Substitutions in a minibinder against a major tail protein

The target is a major tail protein, or possibly one domain of it: MATPGPKMLTDDNLRLVWVPTIANYHAPTVTELTAGIDLSCLITAADYALGATGDDSIADPAMCDSTNSSVPGRTTFEAAMNFFRFTDTLDDVAWTTFSGKGIHGYLVERLGHAVGVKAHEVTWKAADKVSVYEVITNTPQKLSPSTAGYVKFRQVFSPQSNIDERAVVAAP

The starting design is a 68-residue minibinder: SEKILVHINIPRDGLPPIIRYFLIEREGHRKVSLREISEDEYMRLLKEPGYRVVFVNDEEVADEILNN

Predicted starting complex, target first:
């Protein structure tokens, strides 16, 4: 049995972009992703939630079964993260973008990076593996300032049906 | 210097939205140029590396960006 290769690190290994429109959520294009807003340096590392949290359980055992059986039903997703506020309005991009509830768009996440470069600095390329989440914004939640921290807000997103956690980036 | 593409899209009830495009250049936090550009130029520049995008859907935020 071959020993598996090295595990993937979590530090500095994520790129996240907000994209208003994606034509095919299974295959976002490099052009669509490049035109989006890079969120990678705007989010806090703590309290980041983006992905599946569980499946419903559908119990419908057959009459001849000796035990109860069930199958997984609908998958529940979660999307919520904390954003920094910035003094300059041109830098305060998350607050400007997520200006209220009901804003439709896509969160696109890529894990991995080139050696010697931060993951968020690696450009989008065809065949990149990404997770795509169609979402609608909830009302942004102001967070109480702390005596030793930066001003932040929490953005919760309501996941929609067009989600593909194993999407592949298409050519421009 | 930093190059920023600003896409303004302010919805209006029963009317077409207000859509405007700008190119802003900054040195540090000092704005050194501000130009209104066409949609065609915006789309062309968007394909080049080295531009940061800002979406604005609020008239007050747009005014703050354009007048500061």
């Amino acid at each position: 049995m071959a020993t598996p290769g090295p595990k993937m690190l979590t530090d500095d290994n994520l790129r996240l972009v907000w994209v208003p429109t994606i034509a095919n959520y299974h295959a976002p294009t490099v052009t669509e992703l490049t035109a989006g807003i890079d969120l990678s340096c705007l989010i806090t590392a703590a309290d980041y939630a983006l992905g599946a949290t569980g499946d419903d359980s559908i119990a419908d055992p057959a009459m001849c079964d000796s035990t109860n059986s069930s199958v997984p039903g609908r998958t529940t997703f979660e999307a919520a993260m904390n954003f920094f506020r910035f003094t300059d309005t041109l830098d305060d991009v998350a607050w400007t973008t997520f200006s209220g509830k009901g804003i439709h768009g896509y969160l696109v996440e890529r894990l991995g990076h080139a050696v010697g470069v931060k993951a968020h600095e690696v450009t989008w390329k065809a065949a990149d593996k990404v997770s795509v989440y169609e979402v609608i914004t909830n009302t942004p939640q102001k967070l109480s300032p702390s005596t030793a921290g930066y001003v932040k807000f929490r953005q919760v997103f309501s996941p929609q049906s067009n989600i593909d956690e194993r999407a592949v980036v298409a050519a421009p | 210097s930093e190059k920023i593409l600003v896409h303004i899209n302010i919805p209006r009830d029963g009317l077409p939205p207000i859509i405007r495009y700008f190119l802003i250049e900054r040195e540090g936090h000092r704005k050194v140029s501000l130009r209104e550009i066409s949609e065609d130029e915006y789309m062309r520049l968007l394909k080049e590396p080295g531009y940061r995008v800002v979406f604005v859907n609020d008239e007050e935020v747009a005014d703050e960006i354009l007048n500061n």

Binding was never measured, and all structures and effects described here come from computational prediction.

The first variant has phenylalanine in place of binder Leu46, a helix residue resting on target Ala35, and leucine in place of Val53, a strand residue grazing target Ala35, Gly36 and Ile37. The predicted result is a probable wash, so the starting design remains the incumbent, the best design so far. Phe46 spreads over target Thr31, Thr34 and Ala35, and Leu53 settles against Ala35. The added contact may be worth little, or the two substitutions may offset each other.

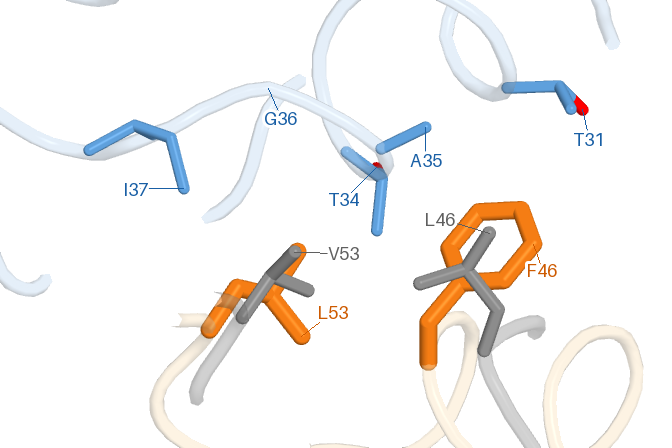
Phe46 and Leu53 near target Thr31, Thr34, Ala35 and Ile37, with old side chains gray, new ones orange and target residues blue. Throughout, dashed lines are the polar contacts of just the one model drawn; the text goes by what most predictions agree on, which may be fewer bonds.

The next variant puts methionine in place of Lys47, which lies in the binder's first helix without consistently touching the target. On this prediction, the substitution would make binding stronger, and it is carried forward. Met47 lies against target Thr31 and Thr34, while binder Leu46 gains contact with Thr34 and Val53 with Ile37. A flexible, uncharged side chain probably suits the threonine methyl groups better than a lysine does.

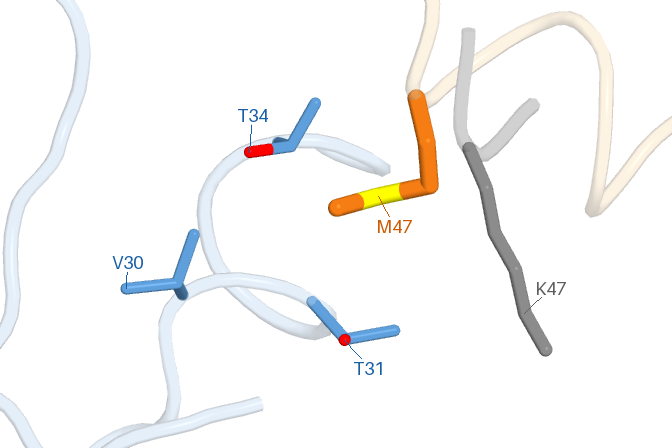
Methionine in place of Lys47, with target Val30, Thr31 and Thr34.

Serine in place of Arg26, alanine in place of Arg52 and methionine in place of Ile65 come together. Binder Arg26 forms salt bridges with target Asp88 and Asp91, Arg52 bonds to Asp91 and the Leu90 backbone, and Ile65 touches Thr89 and Leu90. The combination greatly weakens predicted binding and is dropped. The binder can no longer be placed reliably on the target. Stripping both arginines from an acidic patch is a plausible cause, though no substitution is isolated.

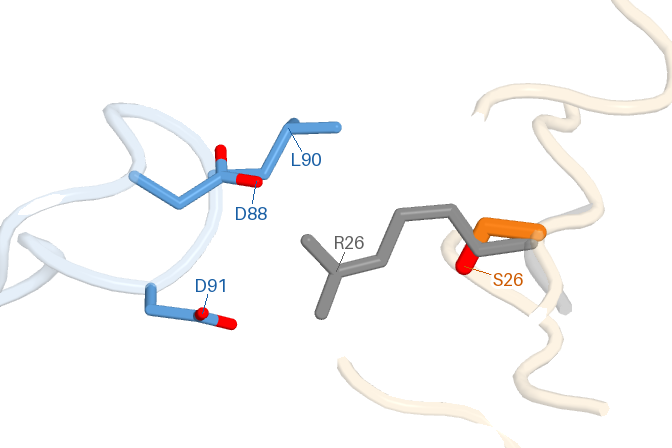
Serine in place of Arg26, overlaid on the earlier design's pose, with target Asp88, Leu90 and Asp91.

Lysine in place of binder Arg26 alone keeps a positive charge at the strand position facing target Asp88 and Asp91. According to the prediction, this variant binds worse than the incumbent. Lys26 pairs only with Asp88 and leans on Leu90, and binder His29 loses a hydrogen bond to Asp88. Arginine's broad guanidinium group may organize this polar cluster better than a single amino group.

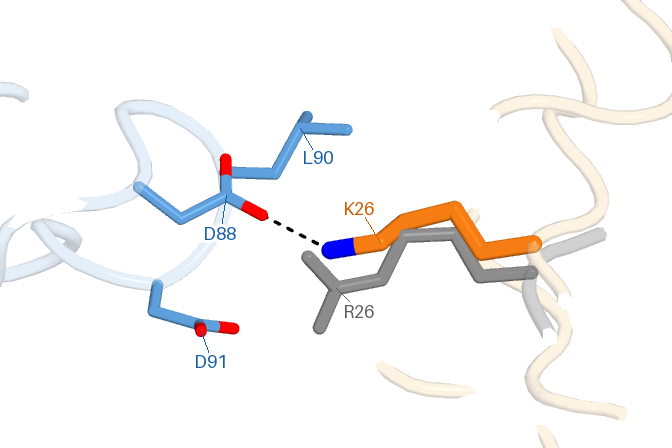
Lysine in place of Arg26, with target Asp88, Leu90 and Asp91.

Another variant has tyrosine in place of Met43, isoleucine in place of Leu46 and leucine in place of Ile65. These binder helix residues respectively skim target Thr31, touch Thr34 and Ala35, and touch Thr89 and Leu90. One would expect the variant to bind more weakly than the incumbent. Tyr43 only brushes Ala35, Ile46 keeps Ala35 alone, Leu65 retains both partners, and binder His29 loses its bond to Asp88. The cost cannot be assigned to one substitution.

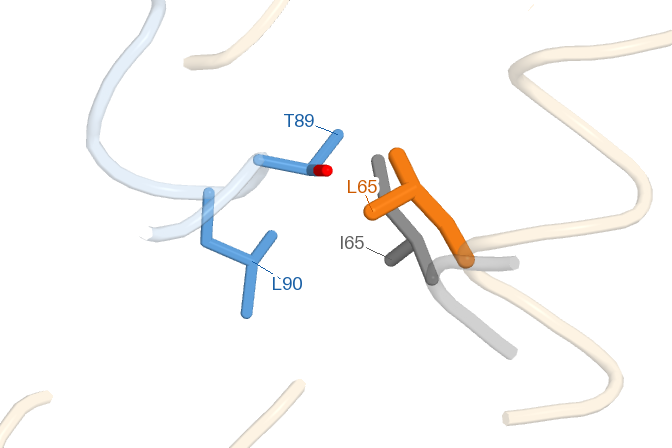
Leucine in place of Ile65, with target Thr89 and Leu90.

Lysine in place of Arg26, the partner of the two target aspartates, is next combined with leucine in place of Val54 and tyrosine in place of Phe55. In the binder's fourth strand, Val54 grazes target Ile37, Leu90 and Val93, and Phe55 rests on Pro20 and Ile37. Predicted affinity falls relative to the incumbent. Lys26 reaches both aspartates, Leu54 contacts Leu90, Val93 and Thr96, and Tyr55 keeps the ring's partners. However, binder His29 lets go of Asp88 and Met47 of Thr31. The lysine, unfavorable alone, may account for the decline.

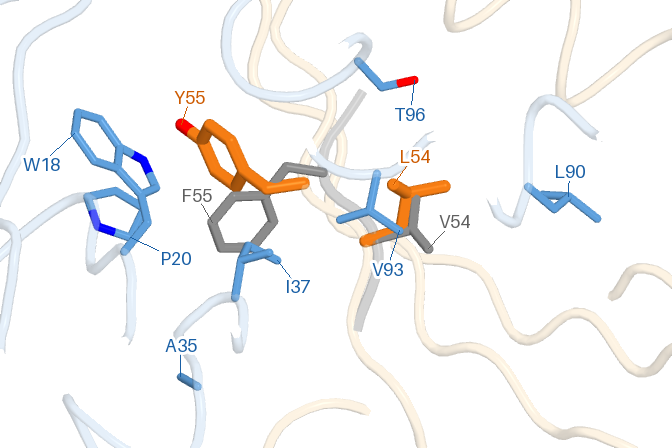
Leu54 and Tyr55, with target Trp18, Pro20, Ile37, Leu90, Val93 and Thr96.

Valine in place of binder Leu46, which touches target Thr34 and Ala35, is paired with leucine in place of Ile65, which touches Thr89 and Leu90. The prediction is a probable large improvement, and the variant becomes the incumbent. Val46 keeps only Ala35 and Leu65 only Leu90, while binder Glu64 leaves Thr89 and Asn57 loses a hydrogen bond to Ser99. In exchange, the backbones of binder Phe55 and Asn57 bond to target Thr96, and Phe55 reaches Thr97. The pair may let the fourth strand seat more closely, but neither substitution earns the credit alone.

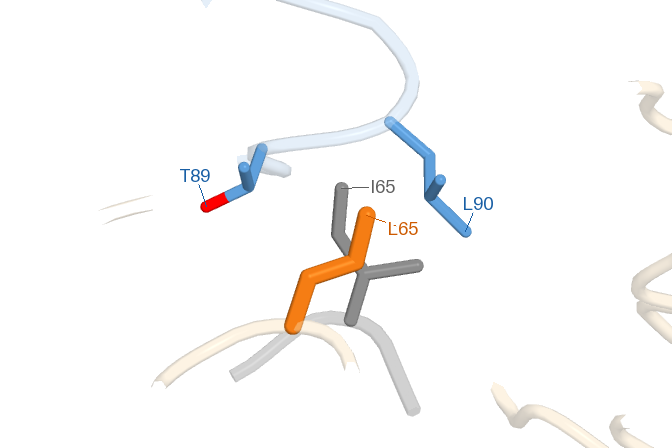
Leucine in place of Ile65 in the Val46 variant, with target Thr89 and Leu90.

Leucine in place of binder Val53, which now contacts target Ile37, is then tested alone. On this prediction, it would make binding stronger, and it is retained. Leu53 turns to target Ala35, and binder Val46 picks up Thr34. The longer side chain probably fits better against this target helix. Its earlier showing, alongside Phe46, suggests that the benefit depends on its surroundings.

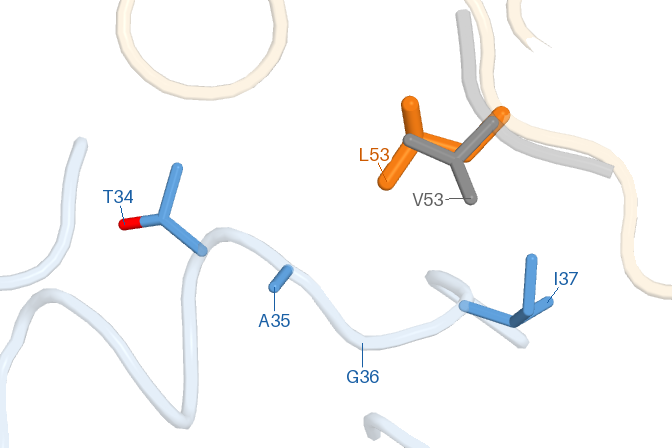
Leucine in place of Val53, with target Thr34, Ala35, Gly36 and Ile37.

The following variant has glutamate in place of Ile24 and serine in place of Phe55. Binder Ile24 lies against target Leu90, and Phe55 now spans Trp18, Pro20, Gly36, Ile37 and Thr97. The pair sharply weakens predicted binding. Glu24 finds no lasting partner, and Ser55 keeps Ile37, Thr97 and the backbone bond to Thr96 but loses the rest. Binder Arg26 also releases Asp91, and His29 releases Asp88. Both substitutions remove nonpolar surface, and the glutamate brings negative charge toward an acidic patch, so either could be costly.

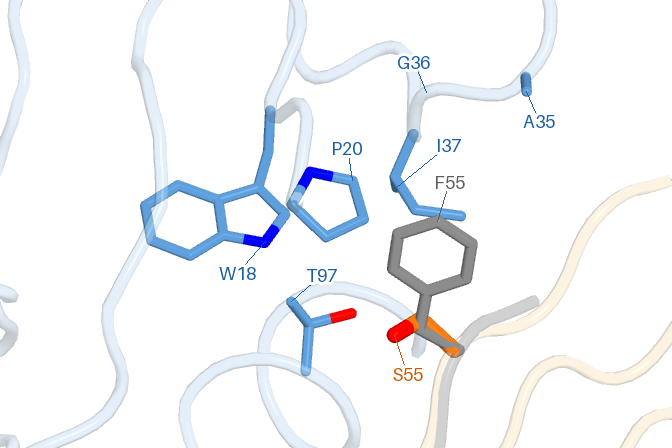
Serine in place of Phe55, with target Trp18, Pro20, Gly36, Ile37 and Thr97.

Tyrosine in place of His29 accompanies isoleucine in place of both Leu53 and Val54. Binder His29 hydrogen-bonds from a loop to target Asp88, Leu53 touches Ala35, and Val54 lightly meets Ile37, Leu90, Val93 and Thr96. According to the prediction, this variant binds far worse than the incumbent. Tyr29 touches Asp88 without bonding, Ile53 contacts Ala35 and Ile37, and Ile54 contacts Leu90. Both backbone bonds to Thr96 disappear, suggesting that the strand sits less well.

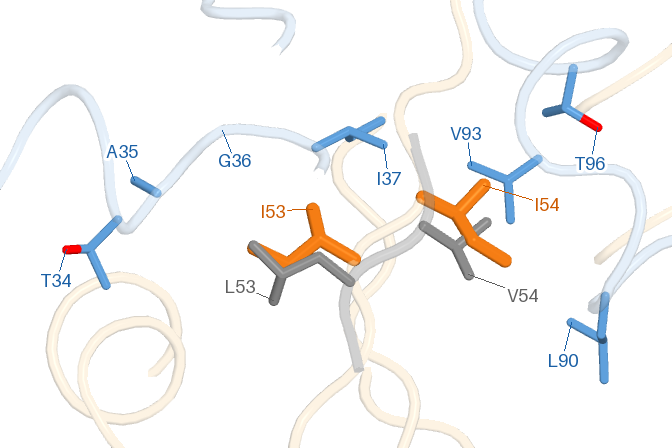
Ile53 and Ile54, with target Ala35, Ile37, Leu90, Val93 and Thr96.

Isoleucine in place of the lightly engaged binder Val54 also appears with lysine in place of Arg26, which bridges target Asp88 and Asp91. One would expect this variant to bind much more weakly than the incumbent. Lys26 keeps both salt bridges and Ile54 meets target Leu90 and Thr96, but binder Phe55 loses its backbone bond to Thr96, and Lys31 leaves Leu90. That bond fails in both Ile54 variants, hinting that the extra bulk displaces the strand.

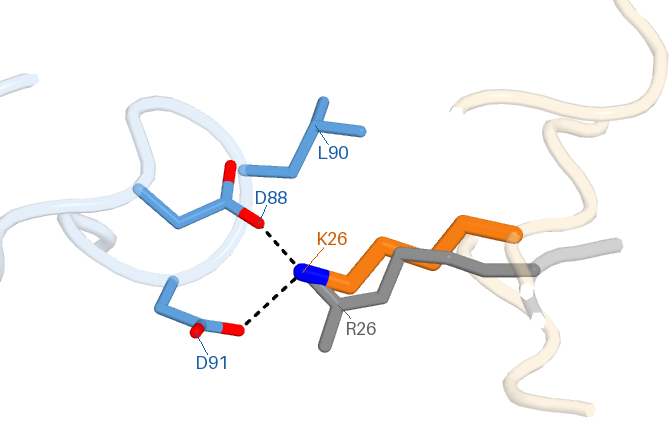
Lysine in place of Arg26 in the Ile54 variant, with target Asp88, Leu90 and Asp91.

Asparagine in place of Asp58 removes the charge from a binder loop residue that just brushes target Ser99. For this variant, predicted affinity falls steeply. Asn58 brushes Ser99 as before, binder Glu64 regains a hydrogen bond to Thr89, and Val46 loses Thr34. These small shifts do not explain so large an effect.

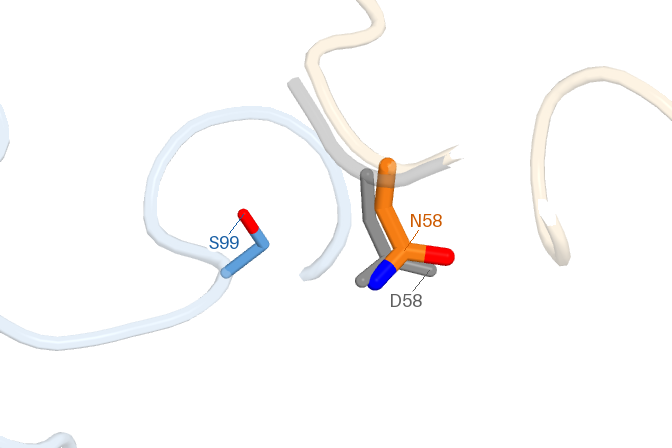
Asparagine in place of Asp58, with target Ser99.

Glutamine in place of both His29 and Met47 is combined with isoleucine in place of Phe55. These binder residues respectively bond to target Asp88, touch Thr31 and Thr34, and cover the patch around Trp18 and Pro20. The prediction is a probable severe impairment. Gln47 keeps both threonines, but Gln29 touches Asp88 without bonding. Ile55 retains side-chain contact with Pro20 and Ile37 only, its backbone bond moves to Thr97, and binder Asn57 loses backbone bonds to Thr96 and Ser99. Loss of the ring may contribute, though it is not isolated.

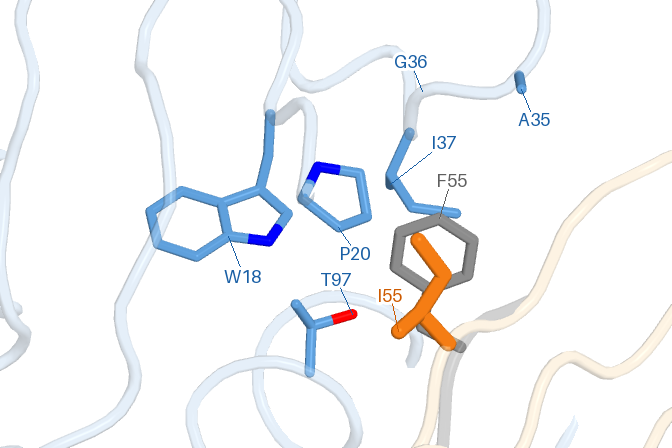
Isoleucine in place of Phe55, with target Trp18, Pro20, Ile37 and Thr97.

Tyrosine in place of binder Phe55, on that same patch, comes with serine in place of Asp58, at the edge of target Ser99. On this prediction, the pair would make binding much weaker. Tyr55 loses target Trp18 and Gly36, Ser58 still skims Ser99, and binder Asn57 and His29 lose bonds to Thr96 and Asp88 respectively. The hydroxyl may fit poorly, but replacing Asp58 was already costly alone.

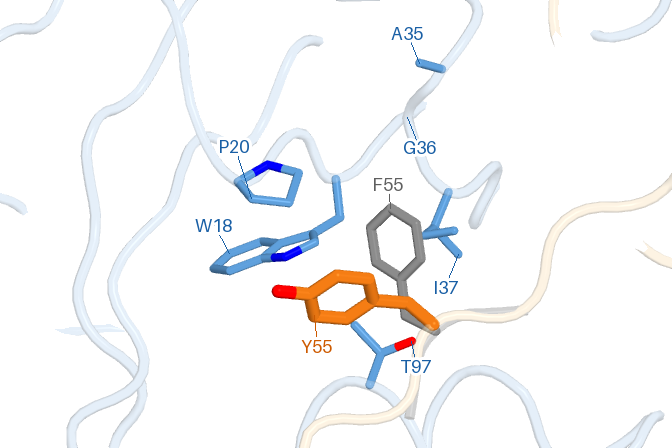
Tyrosine in place of Phe55, with target Trp18, Pro20, Gly36, Ile37 and Thr97.

Leucine in place of Val46 and isoleucine in place of Leu65 restore two starting residues. Binder Val46 currently touches target Thr34 and Ala35, and Leu65 touches Leu90. The reversal weakens predicted binding. Leu46 keeps the same partners, and binder Ile65 and Glu64 return to Thr89, while Asn57 gives up its backbone bonds to Thr96 and Ser99. This supports the inference that seating the strand matters more than touching Thr89.

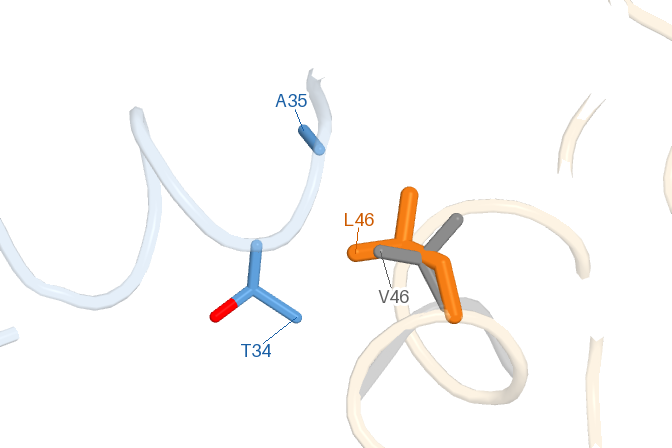
Leucine in place of Val46, with target Thr34 and Ala35.

Phenylalanine in place of binder Arg52 changes the strand residue that pairs with target Asp91 and hydrogen-bonds to the Leu90 backbone. According to the prediction, this variant binds far worse than the incumbent. Phe52 lies against Asp91 and Val93 but can form neither polar interaction. Nonpolar contact appears to be a poor exchange for them beside a carboxylate.

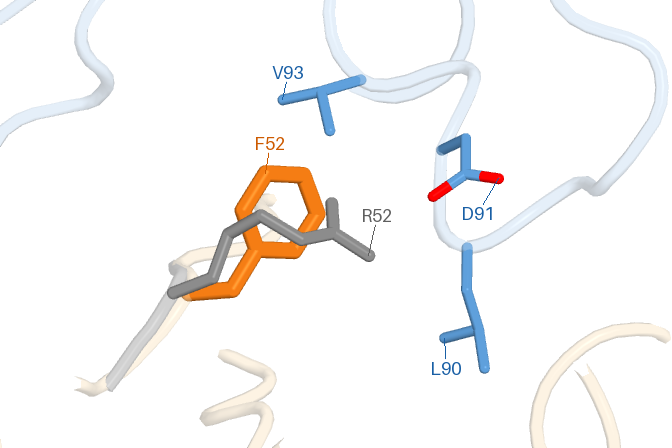
Phenylalanine in place of Arg52, with target Leu90, Asp91 and Val93.

A further variant has lysine in place of His7, isoleucine in place of Lys31 and arginine in place of Asp63. Of these binder residues, only Lys31, in the third strand, consistently touches the target, at Leu90. One would expect the variant to bind more tightly, and it becomes the incumbent. Ile31 stays on Leu90, Lys7 and Arg63 remain unengaged, and binder Glu2 moves away from the like-charged Asp91. Isoleucine plausibly suits both the strand and its leucine partner, but the three effects are not separated.

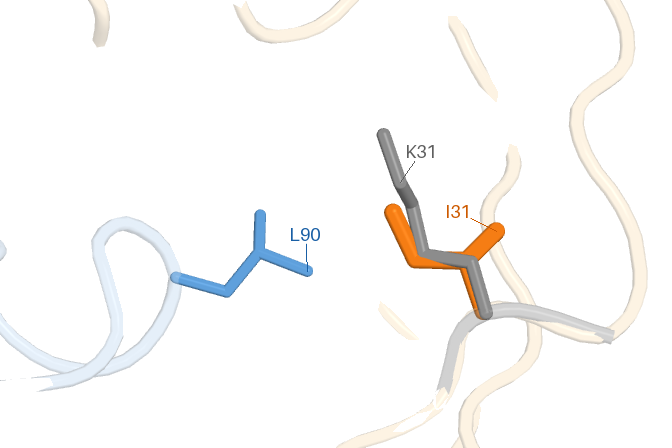
Isoleucine in place of Lys31, with target Leu90.

Phenylalanine in place of binder Leu53, which rests on target Ala35, is paired with isoleucine in place of Phe55, which spans the patch from Trp18 to Thr97. Predicted affinity falls steeply relative to the incumbent. Phe53 makes only glancing contacts, Ile55 loses Trp18, Gly36 and Thr97, and binder Val46 loses Thr34. A ring at position 53 apparently cannot make up for the one removed from position 55.

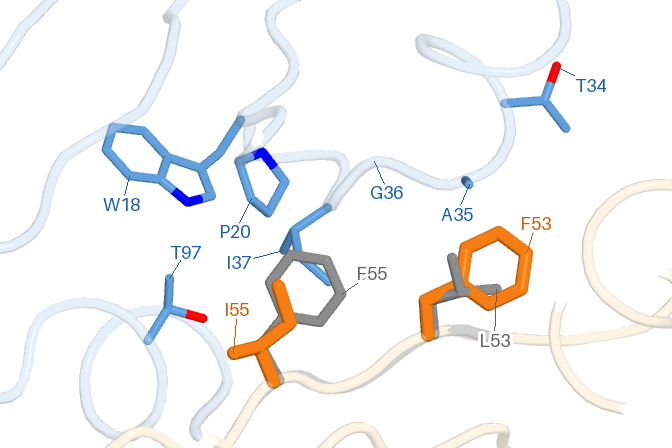
Phe53 and Ile55, with target Trp18, Pro20, Thr34, Ala35, Gly36, Ile37 and Thr97.

The best design overall carries Lys7, Ile31, Val46, Met47, Leu53, Arg63 and Leu65. It is predicted to bind far better than the start, with a confidently modelled interface.

Its sequence is: SEKILVKINIPRDGLPPIIRYFLIEREGHRIVSLREISEDEYMRLVMEPGYRLVFVNDEEVARELLNN

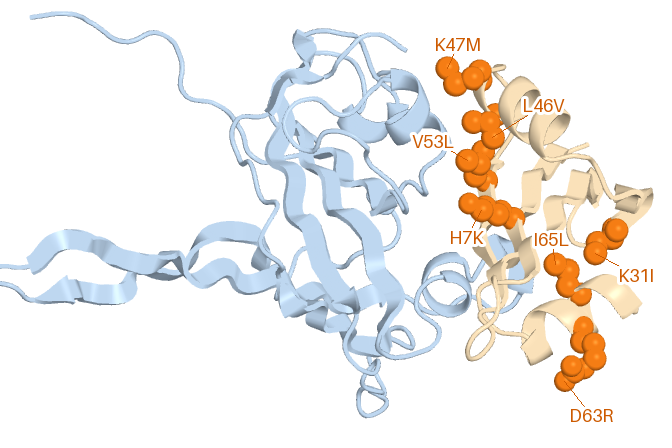
The final complex, with the target pale blue, the binder pale orange and side chains that differ from the start as orange spheres.

The predictions favor a binder that answers target Asp88 and Asp91 with Arg26, Arg52 and the hydrogen-bonding His29, and surrounds target Leu90 with the aliphatic Ile4, Ile24, Ile31 and Leu65. Against target Thr31, Thr34 and Ala35, they favor nonpolar side chains: binder Met47, Leu53 and Val46, the last supported only as a pair with Leu65. Along the fourth strand, they favor a compact Val54, Phe55 covering target Trp18, Pro20 and Ile37, and backbone hydrogen bonds from Phe55 and Asn57 to target Thr96.

The predictions argue against replacing either interface arginine, even with lysine at position 26, and against changing binder Asp58, whose role is unexplained. Enlarging Val54, replacing Phe55 or His29, and putting an acid at position 24 also look unfavorable, although these were tested only alongside other substitutions.